# Mutations in a minibinder for a Caenorhabditis Skp1-related protein

Target, Skp1-related protein from Caenorhabditis: MSLEPEVPIVQIEEVKENPVLYKIISSDNHVFTISEHAVKLSKTLWDLITNLGLTAENALDNPIPVENVNGKNMERIVQFCERHKYDEEEQAYTNFIREFVVPEWDRQLLSIDNEELFQLILATNYLDIPKLMDYCCRVIGDMAKEKTPEELRIIYGIPTDAEDDALERSASDSPGPSG

Starting minibinder: MSRKALRKRLSKQNPDLDEEDFERVEKAFEKGVSPSEIVKEFPSPEAQKAIVIFIAYLIKEEEQ

Structure prediction before any mutation:
């Protein structure tokens, strides 16, 4: 069985019984609470916390406004950061495609429509959360494998069906008779 | 849709992006650079979206 010896040694790994918590306010005024270890996954938020001098004593009294991230995206970001707050630092990839696999939990988190996923990606880049960005890009790439041409056009953000249809007719007709 | 056709469409929608930008992205991706590192080079939201779309297409091509 099993395995691991008694876990009393692990209690040293338990960083804090009462972690430092921070409040962030989304662009549409939803308030979220995030732990210190989780918020450090966002270089943007951690830089703000540091520059504002927030401490365990004043953090909850001084919410951090985030103007480019709505509440729906912030909820997913907080869930991701709390899930991954104790991940070990990533090793350099020799090949992102072959070595980077999105775990099932994260696939469920990112199981949203394409427009929402792109908005999440912009928010993720603004908050500088590299691991979430990589997961999102992989998910979008995976989605492209199983999509019809019309669905791929949506994923790629091509403006209209009419423009796409016109382009396809031009390509198949070659520089036809000056039409 | 071919990679060339996608680059042309993204360039039309994003005047701040040129062919050299997409070539840099292709080379970085082929070297195994993660999307997060690639996208950081493009500060505007519209450029970031275009680059993410391009990276997703590169991922699709590698899987096929």
């Amino acid at each position: 069985m099993s395995l691991e010896p008694e876990v009393p040694i692990v209690q040293i790994e338990e960083v804090k019984e009462n972690p430092v918590l921070y409040k962030i306010i989304s662009s549409d005024n939803h308030v979220f609470t995030i732990s210190e270890h989780a918020v450090k996954l966002s270089k943007t938020l951690w830089d703000l916390i540091t520059n504002l001098g927030l401490t365990a004593e004043n953090a909850l009294d001084n919410p951090i406004p985030v103007e480019n991230v709505n509440g729906k995206n912030m909820e997913r970001i907080v869930q991701f950061c709390e899930r991954h707050k104790y991940d070990e630092e990533e090793q350099a990839y020799t090949n992102f495609i072959r070595e980077f696999v999105v775990p099932e939990w994260d696939r469920q988190l990112l199981s949203i429509d394409n427009e929402e996923l792109f908005q999440l990606i912009l928010a993720t880049n603004y908050l500088d959360i590299p691991k979430l960005m990589d997961y999102c890009c992989r998910v979008i790439g995976d989605m492209a494998k199983e999509k019809t041409p019309e669905e791929l056009r949506i994923i790629y953000g091509i403006p209209t069906d009419a423009e796409d249809d016109a382009l396809e007719r031009s390509a198949s007709d070659s520089p036809g008779p000056s039409g | 849709m071919s990679r060339k056709a996608l680059r042309k469409r993204l360039s039309k929608q994003n005047p701040d992006l040129d062919e050299e930008d997409f070539e840099r992205v292709e080379k970085a991706f082929e070297k195994g650079v993660s999307p997060s590192e690639i996208v950081k080079e493009f500060p505007s939201p519209e450029a970031q979206k275009a680059i993410v779309i391009f990276i997703a297409y590169l991922i699709k091509e590698e899987e096929q």

All structures and binding changes reported here were computed predictions, not experimental observations.

## 1. K31R/P35R/Q48R/K60D

Applied to the starting binder, K31R/P35R/Q48R/K60D was predicted to be highly detrimental to binding. In the parent sequence, P35 lay against target F96 and C137, Q48 hydrogen-bonded to target N125, and K60 rested on target A144 and L152. The variant could not be placed reliably. Introducing charge beside nonpolar target residues may have been costly, but no single mutation could be blamed.

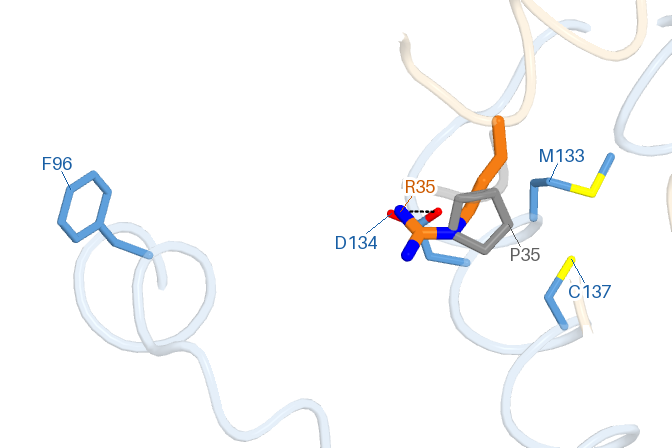
P35R near target F96, M133, D134 and C137, with the old side chain in gray, the new one in orange and target residues in blue. Dashes in these pictures mark polar contacts in a single prediction; the text goes by what most predictions agree on, which may be fewer bonds.

## 2. A56G

A56G appeared to have essentially no effect on predicted binding, and the parent sequence was retained. A56, in binder helix 4, had packed against target I140, whereas glycine only grazed C137, I140 and G141. The methyl group apparently contributed little, or small contact changes elsewhere offset its loss.

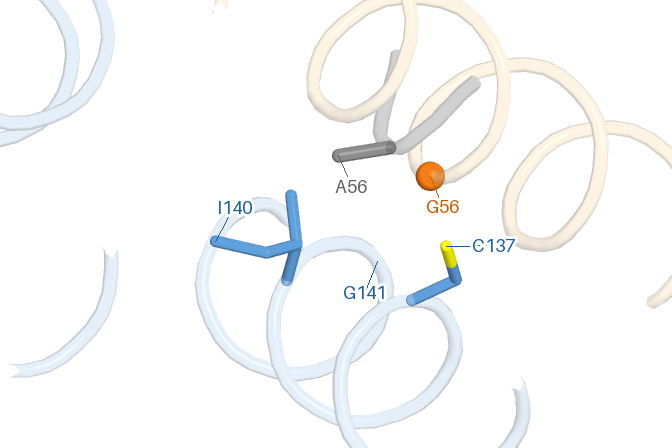
A56G with target C137, I140 and G141.

## 3. I53Y

Per the model, binding after I53Y fell below that of the parent sequence. I53, in helix 4, sat against target F118 and Y156. Tyrosine kept both contacts and added I155, so lost contacts did not explain the decline. This hydrophobic patch may have accommodated a branched aliphatic chain better than a larger, hydroxyl-bearing ring.

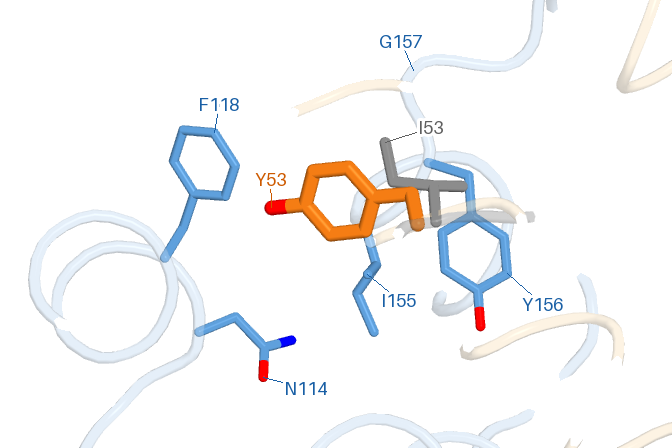
I53Y with target N114, F118, I155, Y156 and G157.

## 4. R9K/S36D/F42Y/Q48M

In this model, R9K/S36D/F42Y/Q48M left the binder worse at binding. K9 still touched target I158 but lacked arginine's salt bridge to D164. In helix 3, D36 lost serine's hydrogen bonds to target D134 and placed a negative charge near target D128. M48 exchanged a hydrogen bond to target N125 for packing on L122, and Y42 made no consistent contact. Poorer electrostatics was a plausible cause.

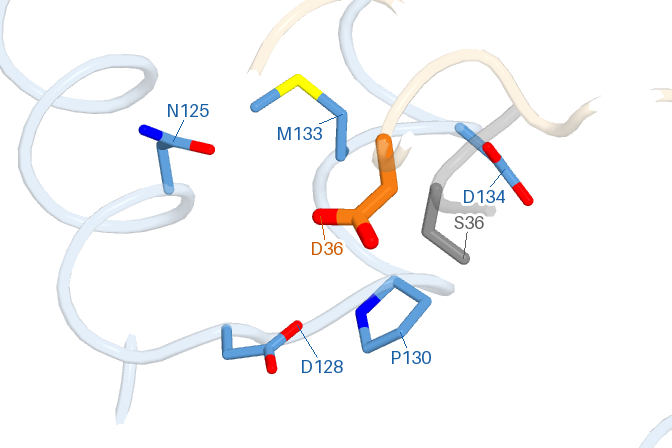
S36D with target N125, D128, P130, M133 and D134.

## 5. K60F

K60F was predicted to be detrimental to binding. Near the end of helix 4, phenylalanine touched the same target residues as lysine, A144 and L152, while binder K49 lost its contact with target F118. The ring thus found no new partner, and lysine's flexibility or charge may have suited the position better.

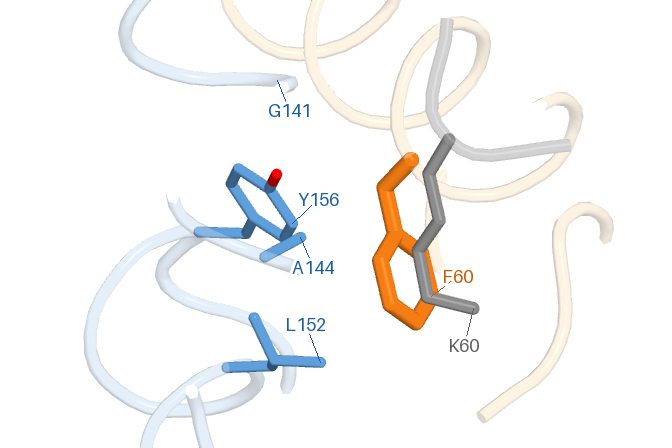
K60F with target G141, A144, L152 and Y156.

## 6. V39E/A56R/Y57E/E63Q

V39E/A56R/Y57E/E63Q appeared to impair predicted binding severely, and no dependable complex emerged. The variant put a long cation where A56 had met target I140, and acids where V39 and Y57 had brushed target M133 and Y156. It also removed the charge with which E63 had paired with target R138 and K145. Any of these changes could have contributed.

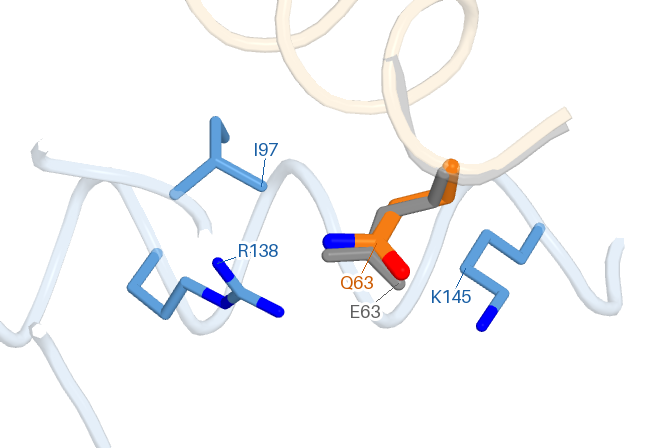
E63Q, with the variant overlaid on the earlier design's pose, near target I97, R138 and K145.

## 7. Q48I

Per the model, binding rose after Q48I, and this variant became the parent sequence. Early in helix 4, isoleucine gave up glutamine's hydrogen bond to target N125 but still packed against that residue and also reached L122. Nonpolar contact with the leucine was probably worth more than the hydrogen bond. M48 had made similar contacts in variant 4, where the accompanying mutations may have masked a benefit.

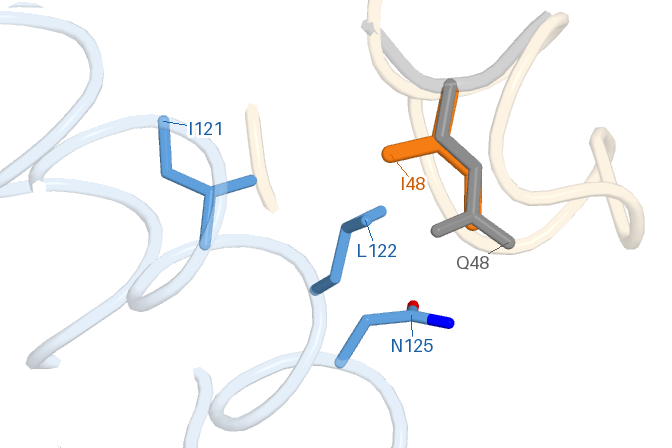
Q48I with target I121, L122 and N125.

## 8. A56Y

In this model, A56Y left the binder much worse at binding. Tyrosine kept alanine's contacts with target I140 and Y156 and added A144, but binder K60 lost A144 and binder I59 lost target R138. Since glycine had been tolerated and arginine had occurred in a strongly disfavored variant, the likely explanation was a lack of room between helix 4 and the target.

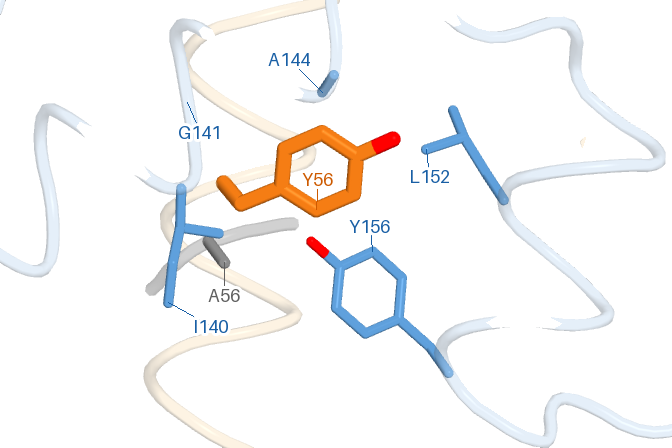
A56Y with target I140, G141, A144, L152 and Y156.

## 9. R9E/K49R/K60I/E62A

Applied to the parent sequence, R9E/K49R/K60I/E62A was predicted to weaken binding. R49 kept lysine's contact with target F118 and gained a salt bridge to E115. However, E9 in helix 1 only skimmed target I158, against which arginine had packed. I60 moved from target L152 toward G141 and K145, and A62 still touched target I97. The new salt bridge apparently did not make up for the other changes.

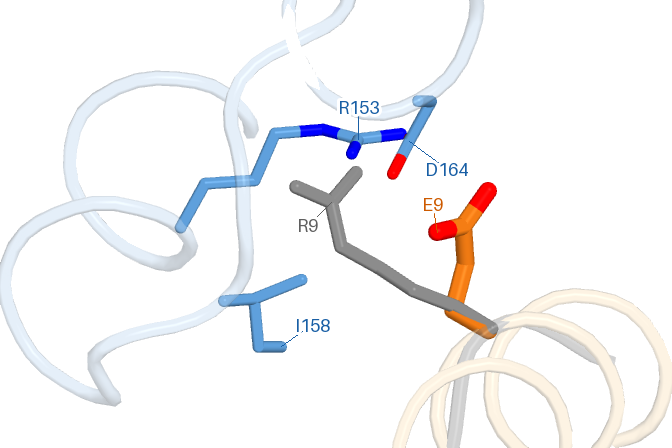
R9E, with the old binder overlaid on the new pose, near target R153, I158 and D164.

## 10. L6M/G32H/P35E/I59E

L6M/G32H/P35E/I59E appeared to impair predicted binding greatly, and the binder shifted on the target. M6 packed on target I158 and H32 hydrogen-bonded to target R98, but E35 lost proline's contact with target F96 and brought its charge close to D134. E59 largely gave up isoleucine's packing on target F96, R138 and G141. Repulsion and lost nonpolar contact probably outweighed the gains.

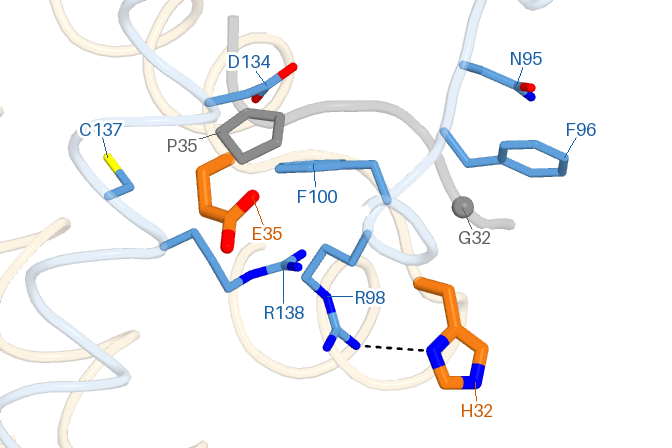
P35E and G32H with target N95, F96, R98, F100, D134, C137 and R138.

## 11. L6P/V33T/S36D/I59A

Per the model, binding declined after L6P/V33T/S36D/I59A. D36 again sat near the like-charged target D128, and A59 touched target I97 in place of F96, R138 and G141. Positions 6 and 33 had little target contact before or after, although proline could have disturbed helix 1. Charge repulsion and the shorter side chain at 59 were both possible causes.

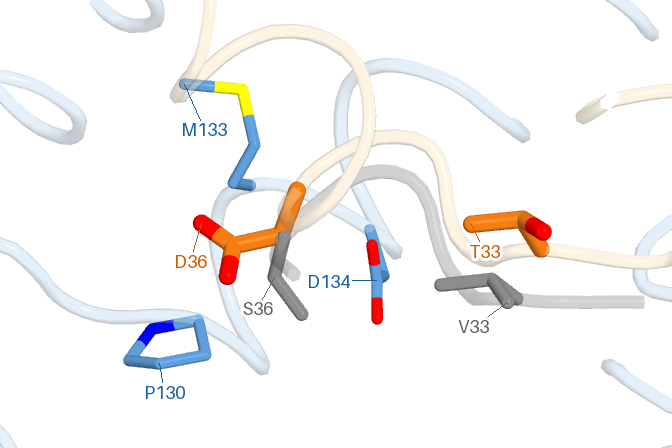
S36D and V33T with target P130, M133 and D134.

## 12. S34I/I53V/I59T/E62K

In this model, S34I/I53V/I59T/E62K left the binder far worse at binding. Loop residue I34 added target D134 to the existing Y93 contact, and V53 and K62 kept the partners of the residues they replaced. The clearest loss was at 59, where the smaller, more polar threonine only brushed target F96 and R138. Both valine and threonine also favor helices poorly, but the contacts alone did not explain so large a drop.

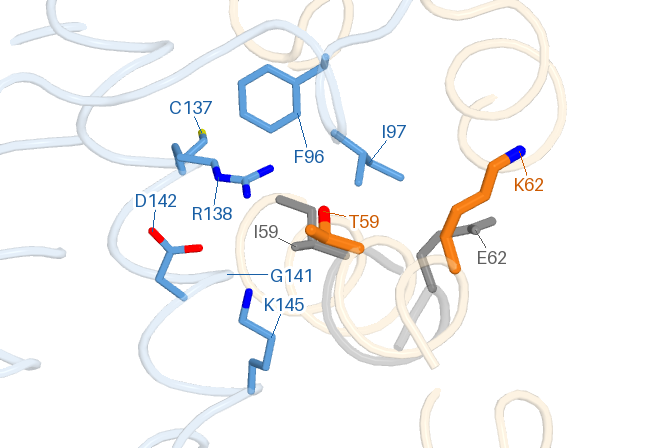
I59T and E62K with target F96, I97, C137, R138, G141, D142 and K145.

## 13. E63L

E63L was predicted to be neutral for binding and was not carried forward. In the current parent sequence, E63, near the binder's C-terminus, made only marginal contact with target K145. Leucine packed against K145 and I97, suggesting that extra nonpolar contact at this edge was worth little.

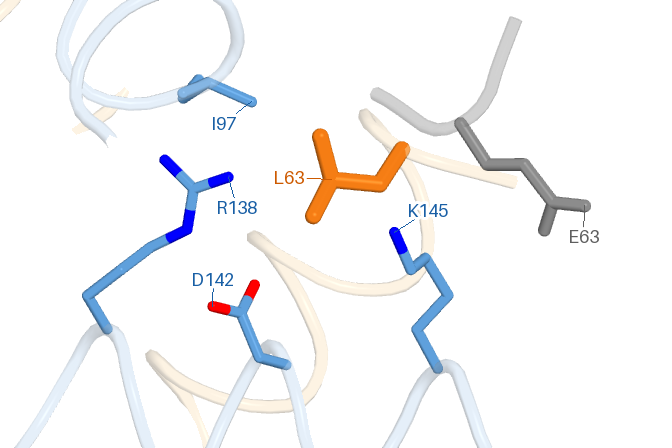
E63L with target I97, R138, D142 and K145.

## 14. S34M

S34M appeared to leave predicted binding about the same, so the parent sequence stood. In the loop before helix 3, serine had touched target Y93, whereas methionine reached F96, F100 and D134. Any gain from meeting the aromatic rings may have been offset by losing Y93 or by restraining a flexible side chain.

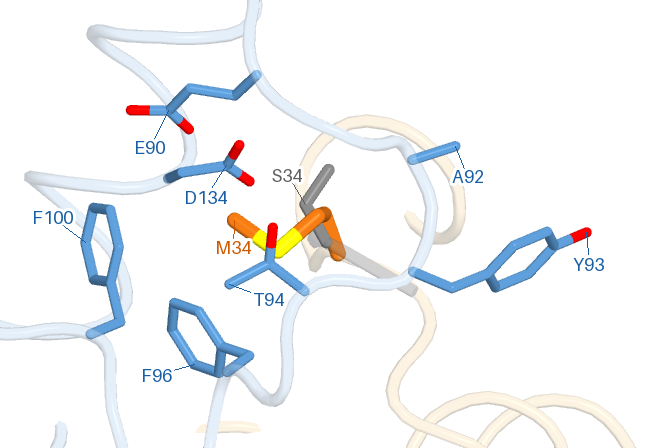
S34M with target E90, A92, Y93, T94, F96, F100 and D134.

## 15. R9L/F29L/P35H/S36Y

Per the model, binding dropped sharply after R9L/F29L/P35H/S36Y. L9 and L29 stayed on target I158 and I97, respectively. H35 retained target F96 and C137, and Y36 retained target P130 and M133 while hydrogen-bonding to D128. These largely preserved contacts did not account for the result. Two bulky rings may have crowded the start of helix 3, where proline is often favorable.

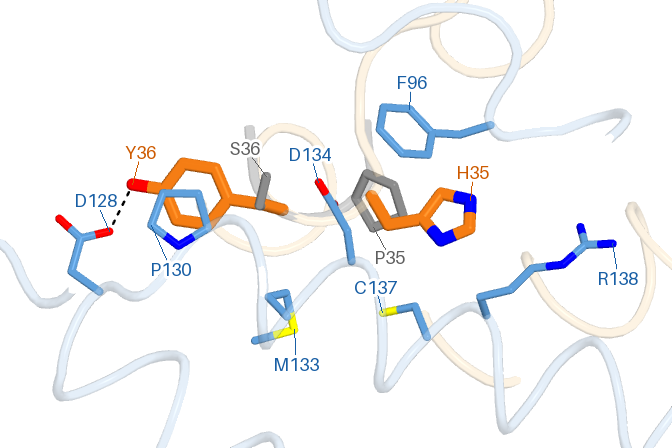
S36Y and P35H with target F96, D128, P130, M133, D134, C137 and R138.

## 16. S34M/S36I/K49R/I59L

In this model, S34M/S36I/K49R/I59L left the binder better at binding, and the variant was adopted. I36 gave up serine's hydrogen bonds to target D134 and packed on D128, P130 and M133, without the repulsion seen with aspartate. R49 again paired with target E115, L59 lay against target C137 and R138, and M34 met target A92 and Y93.

The binder also shifted. Its G32 formed a backbone hydrogen bond with target Y93, its P35 moved from target F96 to Y93, and its I48 lost target N125. S34M had been neutral alone and K49R had occurred in a weaker variant, so the gain could be assigned only to the combination.

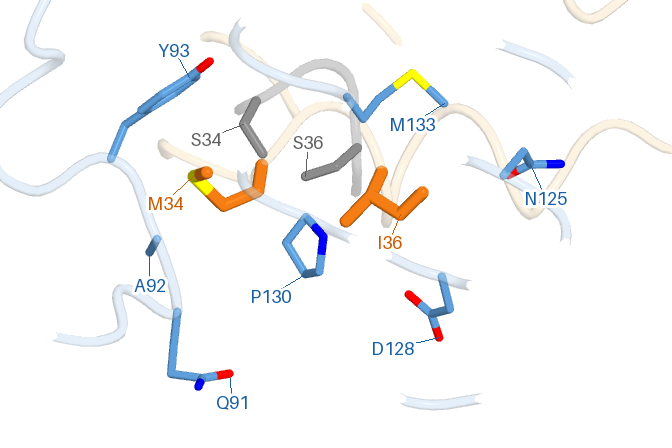
S36I and S34M with target Q91, A92, Y93, N125, D128, P130 and M133.

## Best design and target preferences

The best design carried S34M/S36I/Q48I/K49R/I59L and was predicted to bind far better than the starting binder, with a confidently modelled interface.

Final sequence: MSRKALRKRLSKQNPDLDEEDFERVEKAFEKGVMPIEIVKEFPSPEAIRAIVIFIAYLLKEEEQ

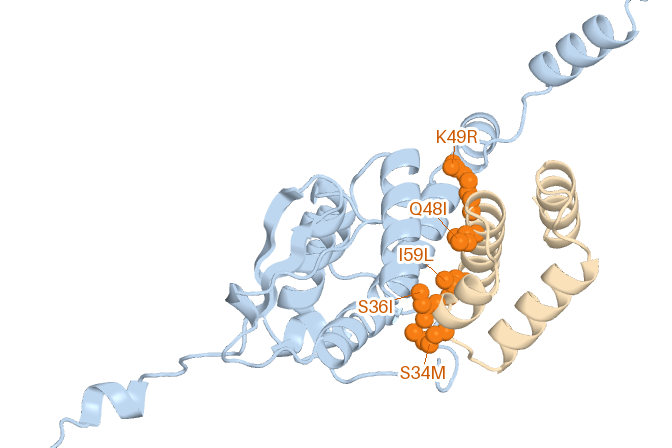
The whole final complex, with the target in pale blue, the binder in pale orange and side chains that differ from the start as orange spheres.

The predictions favored a mainly aliphatic face on binder helix 4, with I48 on target L122, V52 on I121, I53 on Y156, A56 on I140 and L59 on C137 and R138. Single mutations supported isoleucine at 48 and 53 and a small residue at 56. Combined mutations suggested that 59 needed a full-sized hydrophobic chain, since glutamate, alanine and threonine appeared only in weaker variants.

A second patch placed binder M34 and P35 against target Y93, and binder I36 against target P130 and M133. The predictions favored keeping proline at 35 and a moderately sized, uncharged residue at 36, although neither position was varied alone. Around these patches, binder E37, K40, R49, K60 and E62 formed salt bridges with target K43, D128, E115, D142 and R98, respectively, and binder R9 rested on target I158.

The predictions disfavored tyrosine at 53 or 56 and phenylalanine at 60. Less directly, they argued against acids at 35 or 36, beside target D134 and D128. Added contacts alone were no guide to better predicted binding.